The target is the polymerase beta nucleotidyltransferase domain-containing protein from Bacteria, possibly one domain of a longer chain: MTKKINFEKKTIKKICEENDIKYLGLFGSYARNEANQKSDVDLLVSFIKSKGFFELVQIENKFSKAFNVKVDLVTKNALNVYLKPYVNKDLKTLYNVNTR
The binder is a nanobody of 116 residues, and the starting design reads: QVQLVESGGGLVQPGGRLRLSCAASGFTFAYYDMQWYRQSPGTERELVAAIMAADNETDYGDSVKGRFTISRDNAKTTVYLEMNSLKPEDTATYYCSARHVGRTYWGRGTQVTVSS

Modelled complex:
């Protein structure tokens, strides 16, 4: 049975603005409507300002609490040439600072 | 089959040192960022140190900065945590973690006990 999550726009906007997020996109099983109870939410993120790994984990936890599910944040720098096509194929934009 | 096996824990006196190892198998080690987490009974699991796959950049929790050193050996598919100037507050189960795009693997943990 597939699992659905409400990606509430106001909540996403608040977290993104507070944490200097330029882009946030959904990919993976939740983007394909194939998620089950064990599925993590996969989010692609880019930042206006560089973030260290500890900051990234803190932001990831904010999204996990907001969605009540484990969230895996993936930065653009973590994507390699082999993974980009697979991520981009599923990608659904949740937040973009340039499209208020 | 993915495995992360921690070793090197034990009982040590305050001010002492230990070196933890985490042997990895079942995945392409060089692609994965590696982390050490720790957890004491009744507390949440705490990120201690991380080392990035792409450039070997390291990051540390404030409570361990200057005392702990994370390193990795891609040829041996192993990540290390060198722990110096150990304090009773460092007593915990230490977990190795491997992370790459939508995937996180965990070891079973190794106990570190710093006697007071």

Structures and outcomes here all come from computation; nothing has been measured, so read every statement about binding as a prediction. Residues are numbered sequentially along each chain, not by an antibody scheme.

The site on the target centres on a greasy helix stretch, Phe53, Phe54, Leu56 and Val57, which follows the loop residues Lys51 and Gly52. Beside it lie the strand residues Asp72 and Val74, then Asn77, Ala78, Leu79, Asn80, Tyr82 and Leu83. In the starting design, the binder's Gln35 (CDR1), Leu47 (framework), and Ala50 and Met52 (CDR2) all rest against target Phe53, with Leu47 also reaching Phe54 and Val57. Binder Asp59 (CDR2) hydrogen-bonds to the backbone of Phe53 and touches Phe54. From CDR3, Arg99 pairs with target Glu60, His100 sits on Leu83, and Val101 lies among Val74, Leu79 and Leu83. This design is the first baseline.

Trial 1 is R99L. In CDR3, Arg99 forms a salt bridge with target Glu60 and hydrogen-bonds to the backbone of Leu73. The variant is predicted to bind worse, so the baseline stays. The model does not place Leu99 reliably; a plausible cause is that leucine, having no charge, cannot replace the pairing with Glu60.

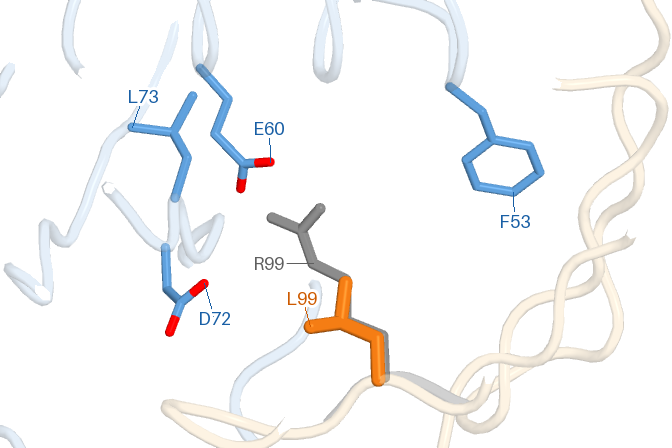
R99L in close-up, with the old side chain gray, the new one orange, and target residues Phe53, Glu60, Asp72 and Leu73 blue. Dashes in these pictures mark polar contacts in a single prediction; the discussion ignores those that don't recur across predictions.

Trial 2 is Y31F, in CDR1. Tyr31 has no lasting contact with the target in this baseline. Predicted affinity is about the same, and the swap is not kept. Phe31 only grazes target Asn80, which fits a position that is doing little in this pose.

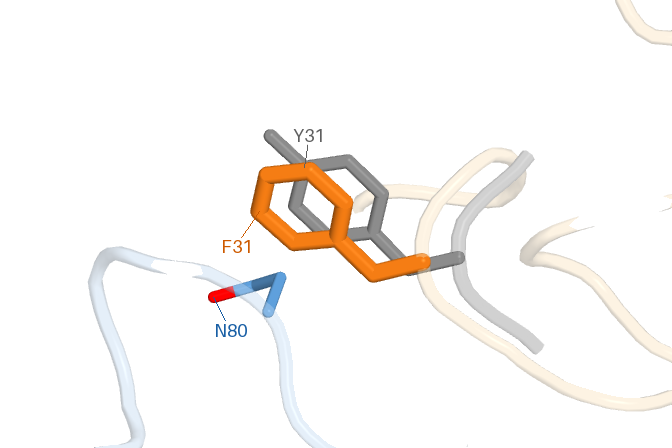
Y31F in close-up, with target residue Asn80.

Trial 3 is D59K/H100L/V101M/G102Y. Asp59 holds the backbone of target Phe53, His100 covers Leu83, Val101 sits among Val74, Leu79 and Leu83, and Gly102 lightly meets Asp42, Asp72 and Val74. The variant ranks far lower in the predictions, and the baseline is unchanged. None of the four new side chains is placed with confidence. D59K reverses a charge at a hydrogen-bonding position, which may contribute, but the trial cannot separate the swaps.

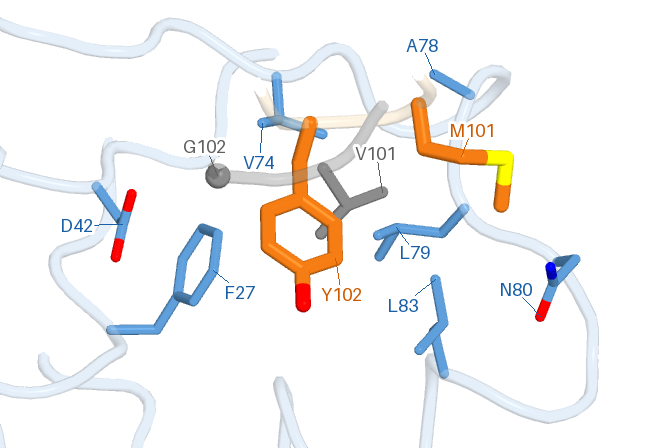
V101M and G102Y in close-up, with target residues including Asp42, Val74, Leu79 and Leu83.

Trial 4 is D59T/R99K/G102R/R103G. Asp59 and Arg99 have the contacts already described, Gly102 has its light ones, and Arg103 has no steady partner on the target. Predicted affinity is lower, and nothing carries forward. The new side chains are again poorly placed, so the contacts do not say which swap costs most.

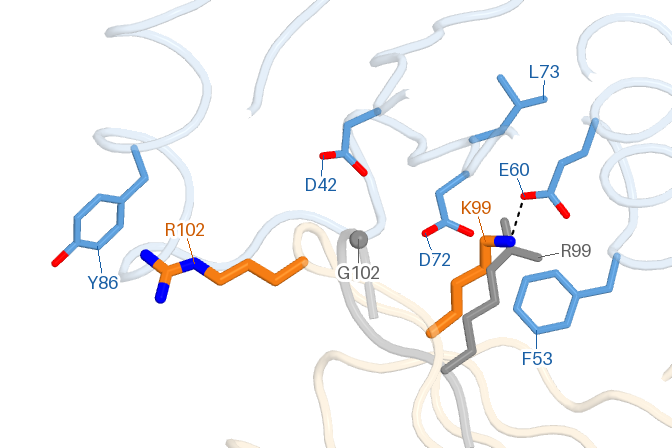
R99K and G102R in close-up, with target residues including Asp42, Phe53, Glu60 and Asp72.

Trial 5 is M34L/M52F. Met34 (CDR1) does not touch the target, while Met52 (CDR2) rests on target Phe53. This variant is predicted to bind better and becomes the baseline with both swaps. Phe52 now meets Gly52, Phe53 and Leu56, whereas Leu34 still touches nothing on the target. Nearby, binder Tyr31 gains Asn80, Asp33 gains Phe53 and Asp59 gains Gly52, while Leu47 loses Val57. An aromatic ring probably suits this greasy patch, though M34L is not tested apart from it.

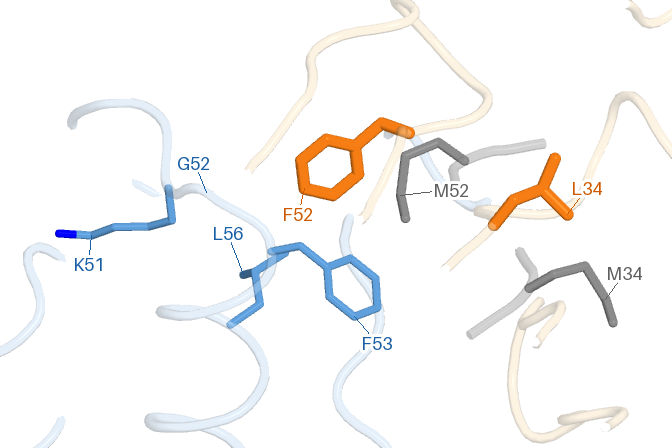
M52F and M34L in close-up, with target residues Lys51, Gly52, Phe53 and Leu56.

Trial 6 is Y31F again, now on the new baseline, where Tyr31 lies against target Asn80 and Tyr82. This time the variant ranks higher in the predictions, and Phe31 is carried forward. It keeps the same two neighbours. Losing the hydroxyl may ease the fit beside Tyr82, but the contact list, being unchanged, does not show why.

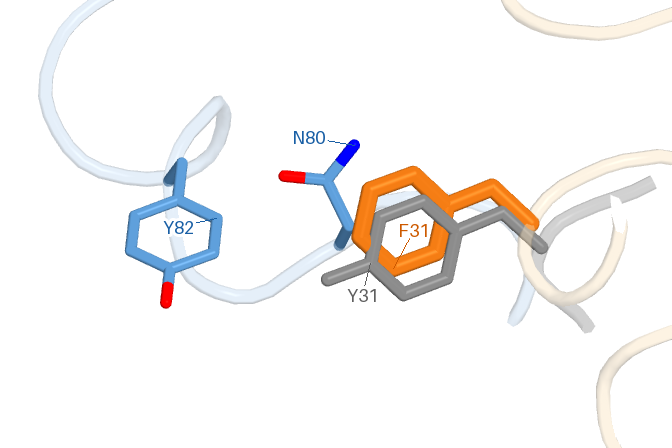
Y31F in close-up, with target residues Asn80 and Tyr82.

Trial 7 is F31V, at the same CDR1 position, where Phe31 touches target Asn80 and Tyr82. The swap is predicted to bind worse, and Phe31 stays. Val31 has no lasting contact with the target. Binder Ala54 also loses Asn77, and His100 loses its hydrogen bond to the backbone of Ala78. Valine is smaller and not aromatic, so it likely fills this spot poorly.

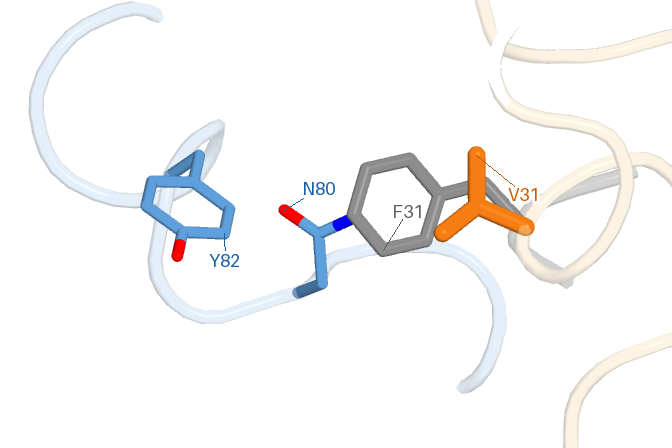
F31V in close-up, with target residues Asn80 and Tyr82.

Trial 8 is F52W/D59T. Phe52 covers target Gly52, Phe53 and Leu56; Asp59 touches Gly52 and Phe54 and hydrogen-bonds to the backbone of Phe53 and Phe54. Predicted affinity is far lower, and the baseline holds. Neither new side chain is confidently placed. Tryptophan may be too bulky here and threonine lacks aspartate's charge, but the two effects are not separated.

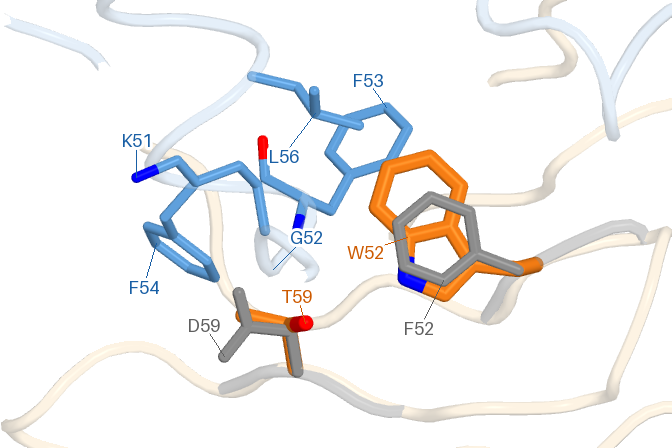
F52W and D59T laid onto the earlier design's pose, with target residues including Gly52, Phe53, Phe54 and Leu56.

Trial 9 is F52L/H100W/V101Y/G102H. Phe52 has the contacts just given. His100 hydrogen-bonds to target Asn80 and the backbone of Ala78 and rests on Leu83; Val101 touches Phe27, Val74 and Leu83; and Gly102 makes a backbone hydrogen bond to Asp72. The variant ranks lower in the predictions and is dropped. Leu52 keeps only Phe53, and Trp100 keeps only Asn80. Tyr101 gains contacts that include hydrogen bonds to Asp42 and Tyr86, and His102 hydrogen-bonds to Asp40, Asp42 and Asp72. Binder Phe31 loses Asn80 and Asp33 loses Phe53. The new polar contacts apparently do not make up for what goes missing.

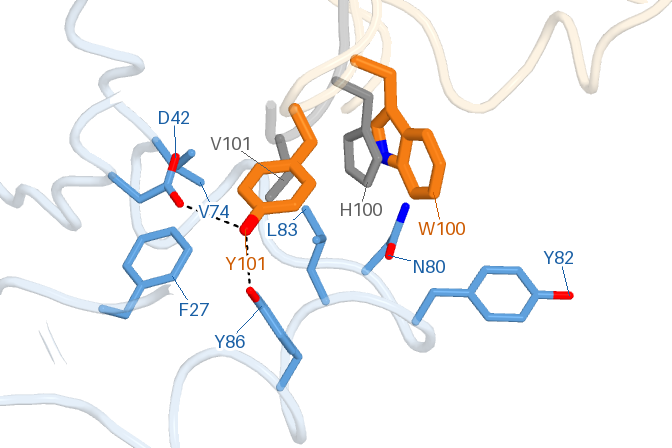
V101Y and H100W in close-up, with target residues including Asp42, Val74, Asn80 and Leu83.

Trial 10 is F31Y/H100F. Phe31 lies on target Asn80 and Tyr82, and His100 has its hydrogen bonds to Asn80 and the Ala78 backbone as well as its contact with Leu83. The pair is predicted to bind far worse, so both old residues remain. Tyr31 keeps Asn80 but not Tyr82, and Phe100 keeps only Leu83. Elsewhere, binder Phe52 loses Gly52 and Arg99 loses a salt bridge with Asp72. Phenylalanine's side chain cannot form histidine's hydrogen bonds, a likely part of the cost.

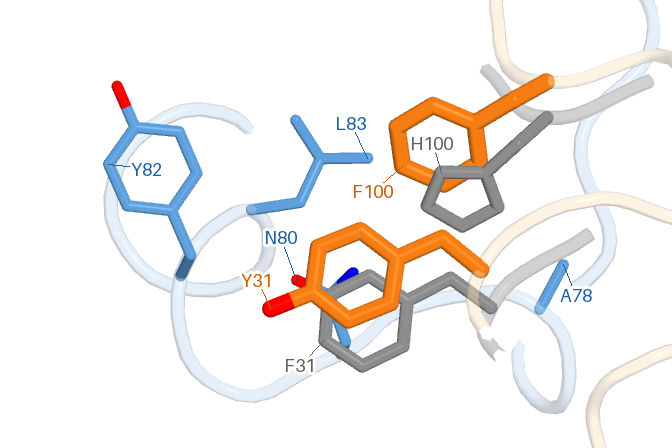
H100F and F31Y in close-up, with target residues Ala78, Asn80, Tyr82 and Leu83.

Trial 11 is F31T/V101K. Phe31 sits on target Asn80 and Tyr82, Val101 on Phe27, Val74 and Leu83. Predicted affinity is far lower, and the baseline does not move. Neither replacement is placed reliably. Lysine brings a charge to a largely greasy pocket and threonine is small and polar, so either could hurt.

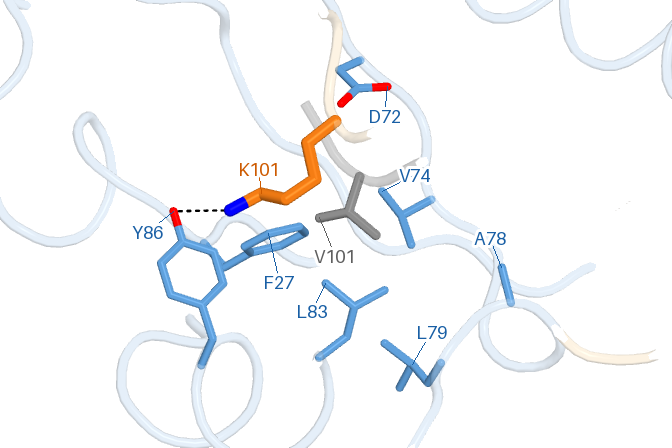
V101K in close-up, with target residues including Phe27, Val74, Leu79 and Leu83.

Trial 12 is T28I/A54Y/D55N/R99L. Thr28 (CDR1) and Asp55 (CDR2) have no steady target contact, Ala54 (CDR2) touches target Asn77, and Arg99 makes salt bridges with Glu60 and Asp72. The variant is predicted to bind better, and all four swaps enter the baseline. Leu99 now rests on Phe53, Tyr54 stays on Asn77, and Ile28 and Asn55 still touch nothing; Gly102 loses its backbone hydrogen bond to Asp72. Leucine against phenylalanine is a sensible greasy match, yet R99L alone ranks lower on the starting design, so its value may depend on the background or its companions.

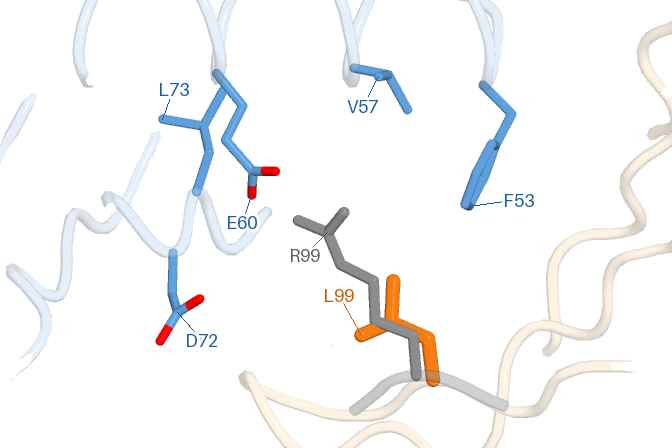
R99L in close-up, with target residues Phe53, Val57, Glu60, Asp72 and Leu73.

Trial 13 is A50Y/G102L. Ala50 (CDR2) lies against target Phe53, and Gly102 lightly meets Asp72. This one ranks far lower in the predictions, and neither swap is kept. Both new side chains lack a reliable position. Each is much larger than the residue it replaces, so crowding is a reasonable suspicion.

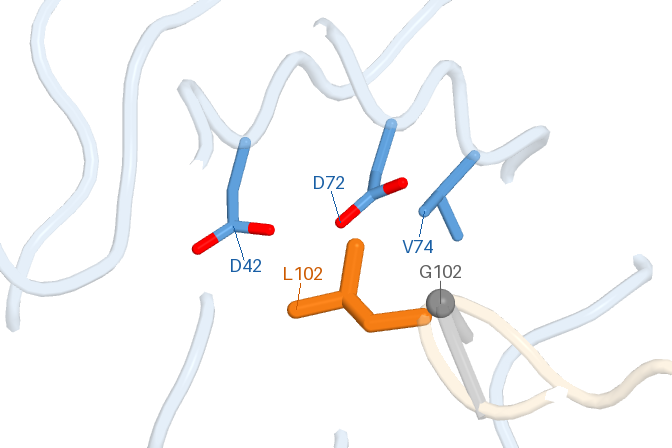
G102L laid onto the earlier design's pose, with target residues Asp42, Asp72 and Val74.

Trial 14 is G102S, which tests that CDR3 position alone; Gly102 has only its light touch on target Asp72. Predicted affinity is lower, and glycine stays. Ser102 actually makes a firmer contact with Asp72, so the contacts do not explain the loss. Even a small side chain may be unwelcome here.

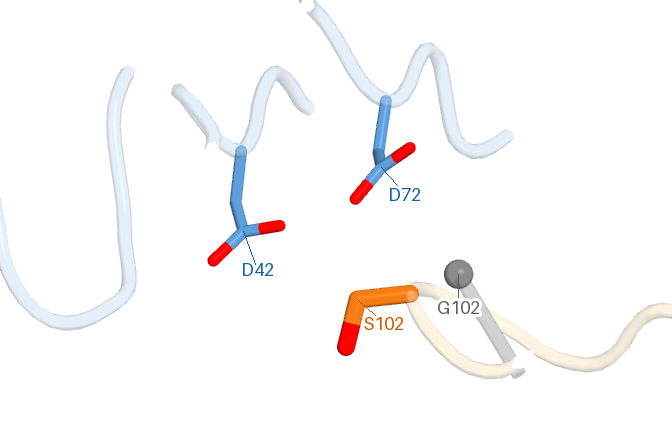
G102S in close-up, with target residues Asp42 and Asp72.

Trial 15 is D59G, a single swap in CDR2. Asp59 touches target Gly52 and Phe54 and hydrogen-bonds to the backbone of Phe53 and Phe54. The variant is predicted to bind far worse, and Asp59 remains. Glycine has no side chain to make those hydrogen bonds, the probable reason, although the model gives no dependable pose for it.

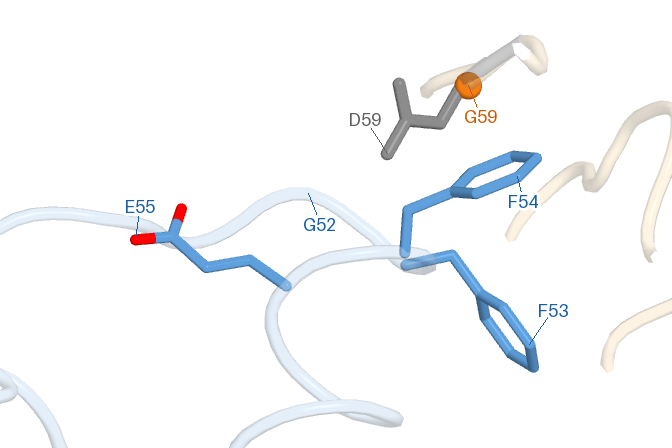
D59G laid onto the earlier design's pose, with target residues Gly52, Phe53, Phe54 and Glu55.

Trial 16 is F31Y/Y54Q/D59Y/L99M. Phe31 lies on target Asn80 and Tyr82, Tyr54 on Asn77, and Leu99 on Phe53, while Asp59 has the contacts just described. The variant ranks far lower in the predictions, and the baseline is kept. No new side chain is placed with confidence. Loss of Asp59 could account for much of this, given D59G, but the other three swaps are not isolated.

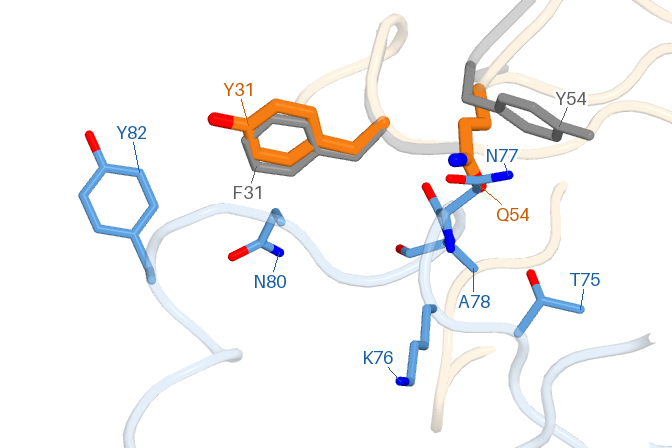
F31Y and Y54Q laid onto the earlier design's pose, with target residues including Asn77, Ala78, Asn80 and Tyr82.

The best design overall is therefore the one from trial 12, which carries T28I/Y31F/M34L/M52F/A54Y/D55N/R99L relative to the start. Its predicted affinity is far higher than the starting design's, with moderate confidence in the modelled interface: QVQLVESGGGLVQPGGRLRLSCAASGFIFAFYDLQWYRQSPGTERELVAAIFAYNNETDYGDSVKGRFTISRDNAKTTVYLEMNSLKPEDTATYYCSALHVGRTYWGRGTQVTVSS

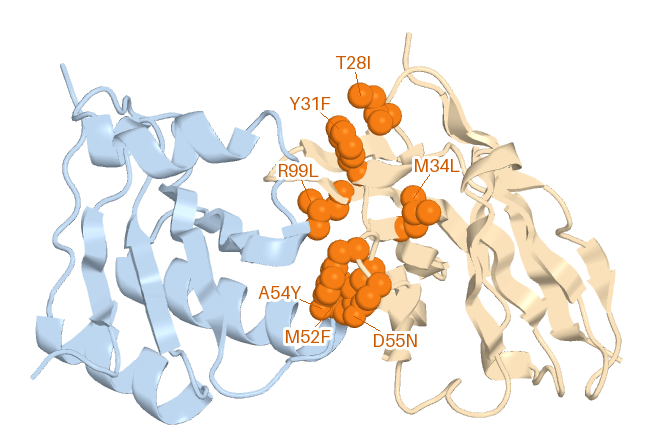
The whole complex, with the target pale blue, the binder pale orange, and side chains that differ from the start shown as orange spheres.

What this target wants, as far as the predictions go, is a greasy surface laid over Phe53 and its neighbours, held by a few well-placed polar contacts. The clearest requirement is aspartate at binder position 59, holding the backbone of Phe53 and Phe54: glycine alone is far worse, and every group that replaces Asp59 also ranks lower. Position 31 favors phenylalanine beside Asn80 and Tyr82; valine alone is worse, while tyrosine matches it only in the starting design. Position 52 appears to favor phenylalanine over methionine, leucine or tryptophan, though each comparison includes other swaps.

In CDR3, glycine at 102 is favored, since even serine lowers the prediction. Histidine at 100, with its hydrogen bonds near Asn80, and a compact greasy valine at 101 look worth keeping, but their replacements are only tested in groups. The same doubt covers small alanine at 50 and tyrosine at 54. Position 99 depends on context: arginine beats leucine in the starting design, while leucine is accepted alongside three other swaps. The predictions advise against disturbing Asp59, adding bulk at 102, or trading the greasy contacts for extra polar ones toward the target's aspartates.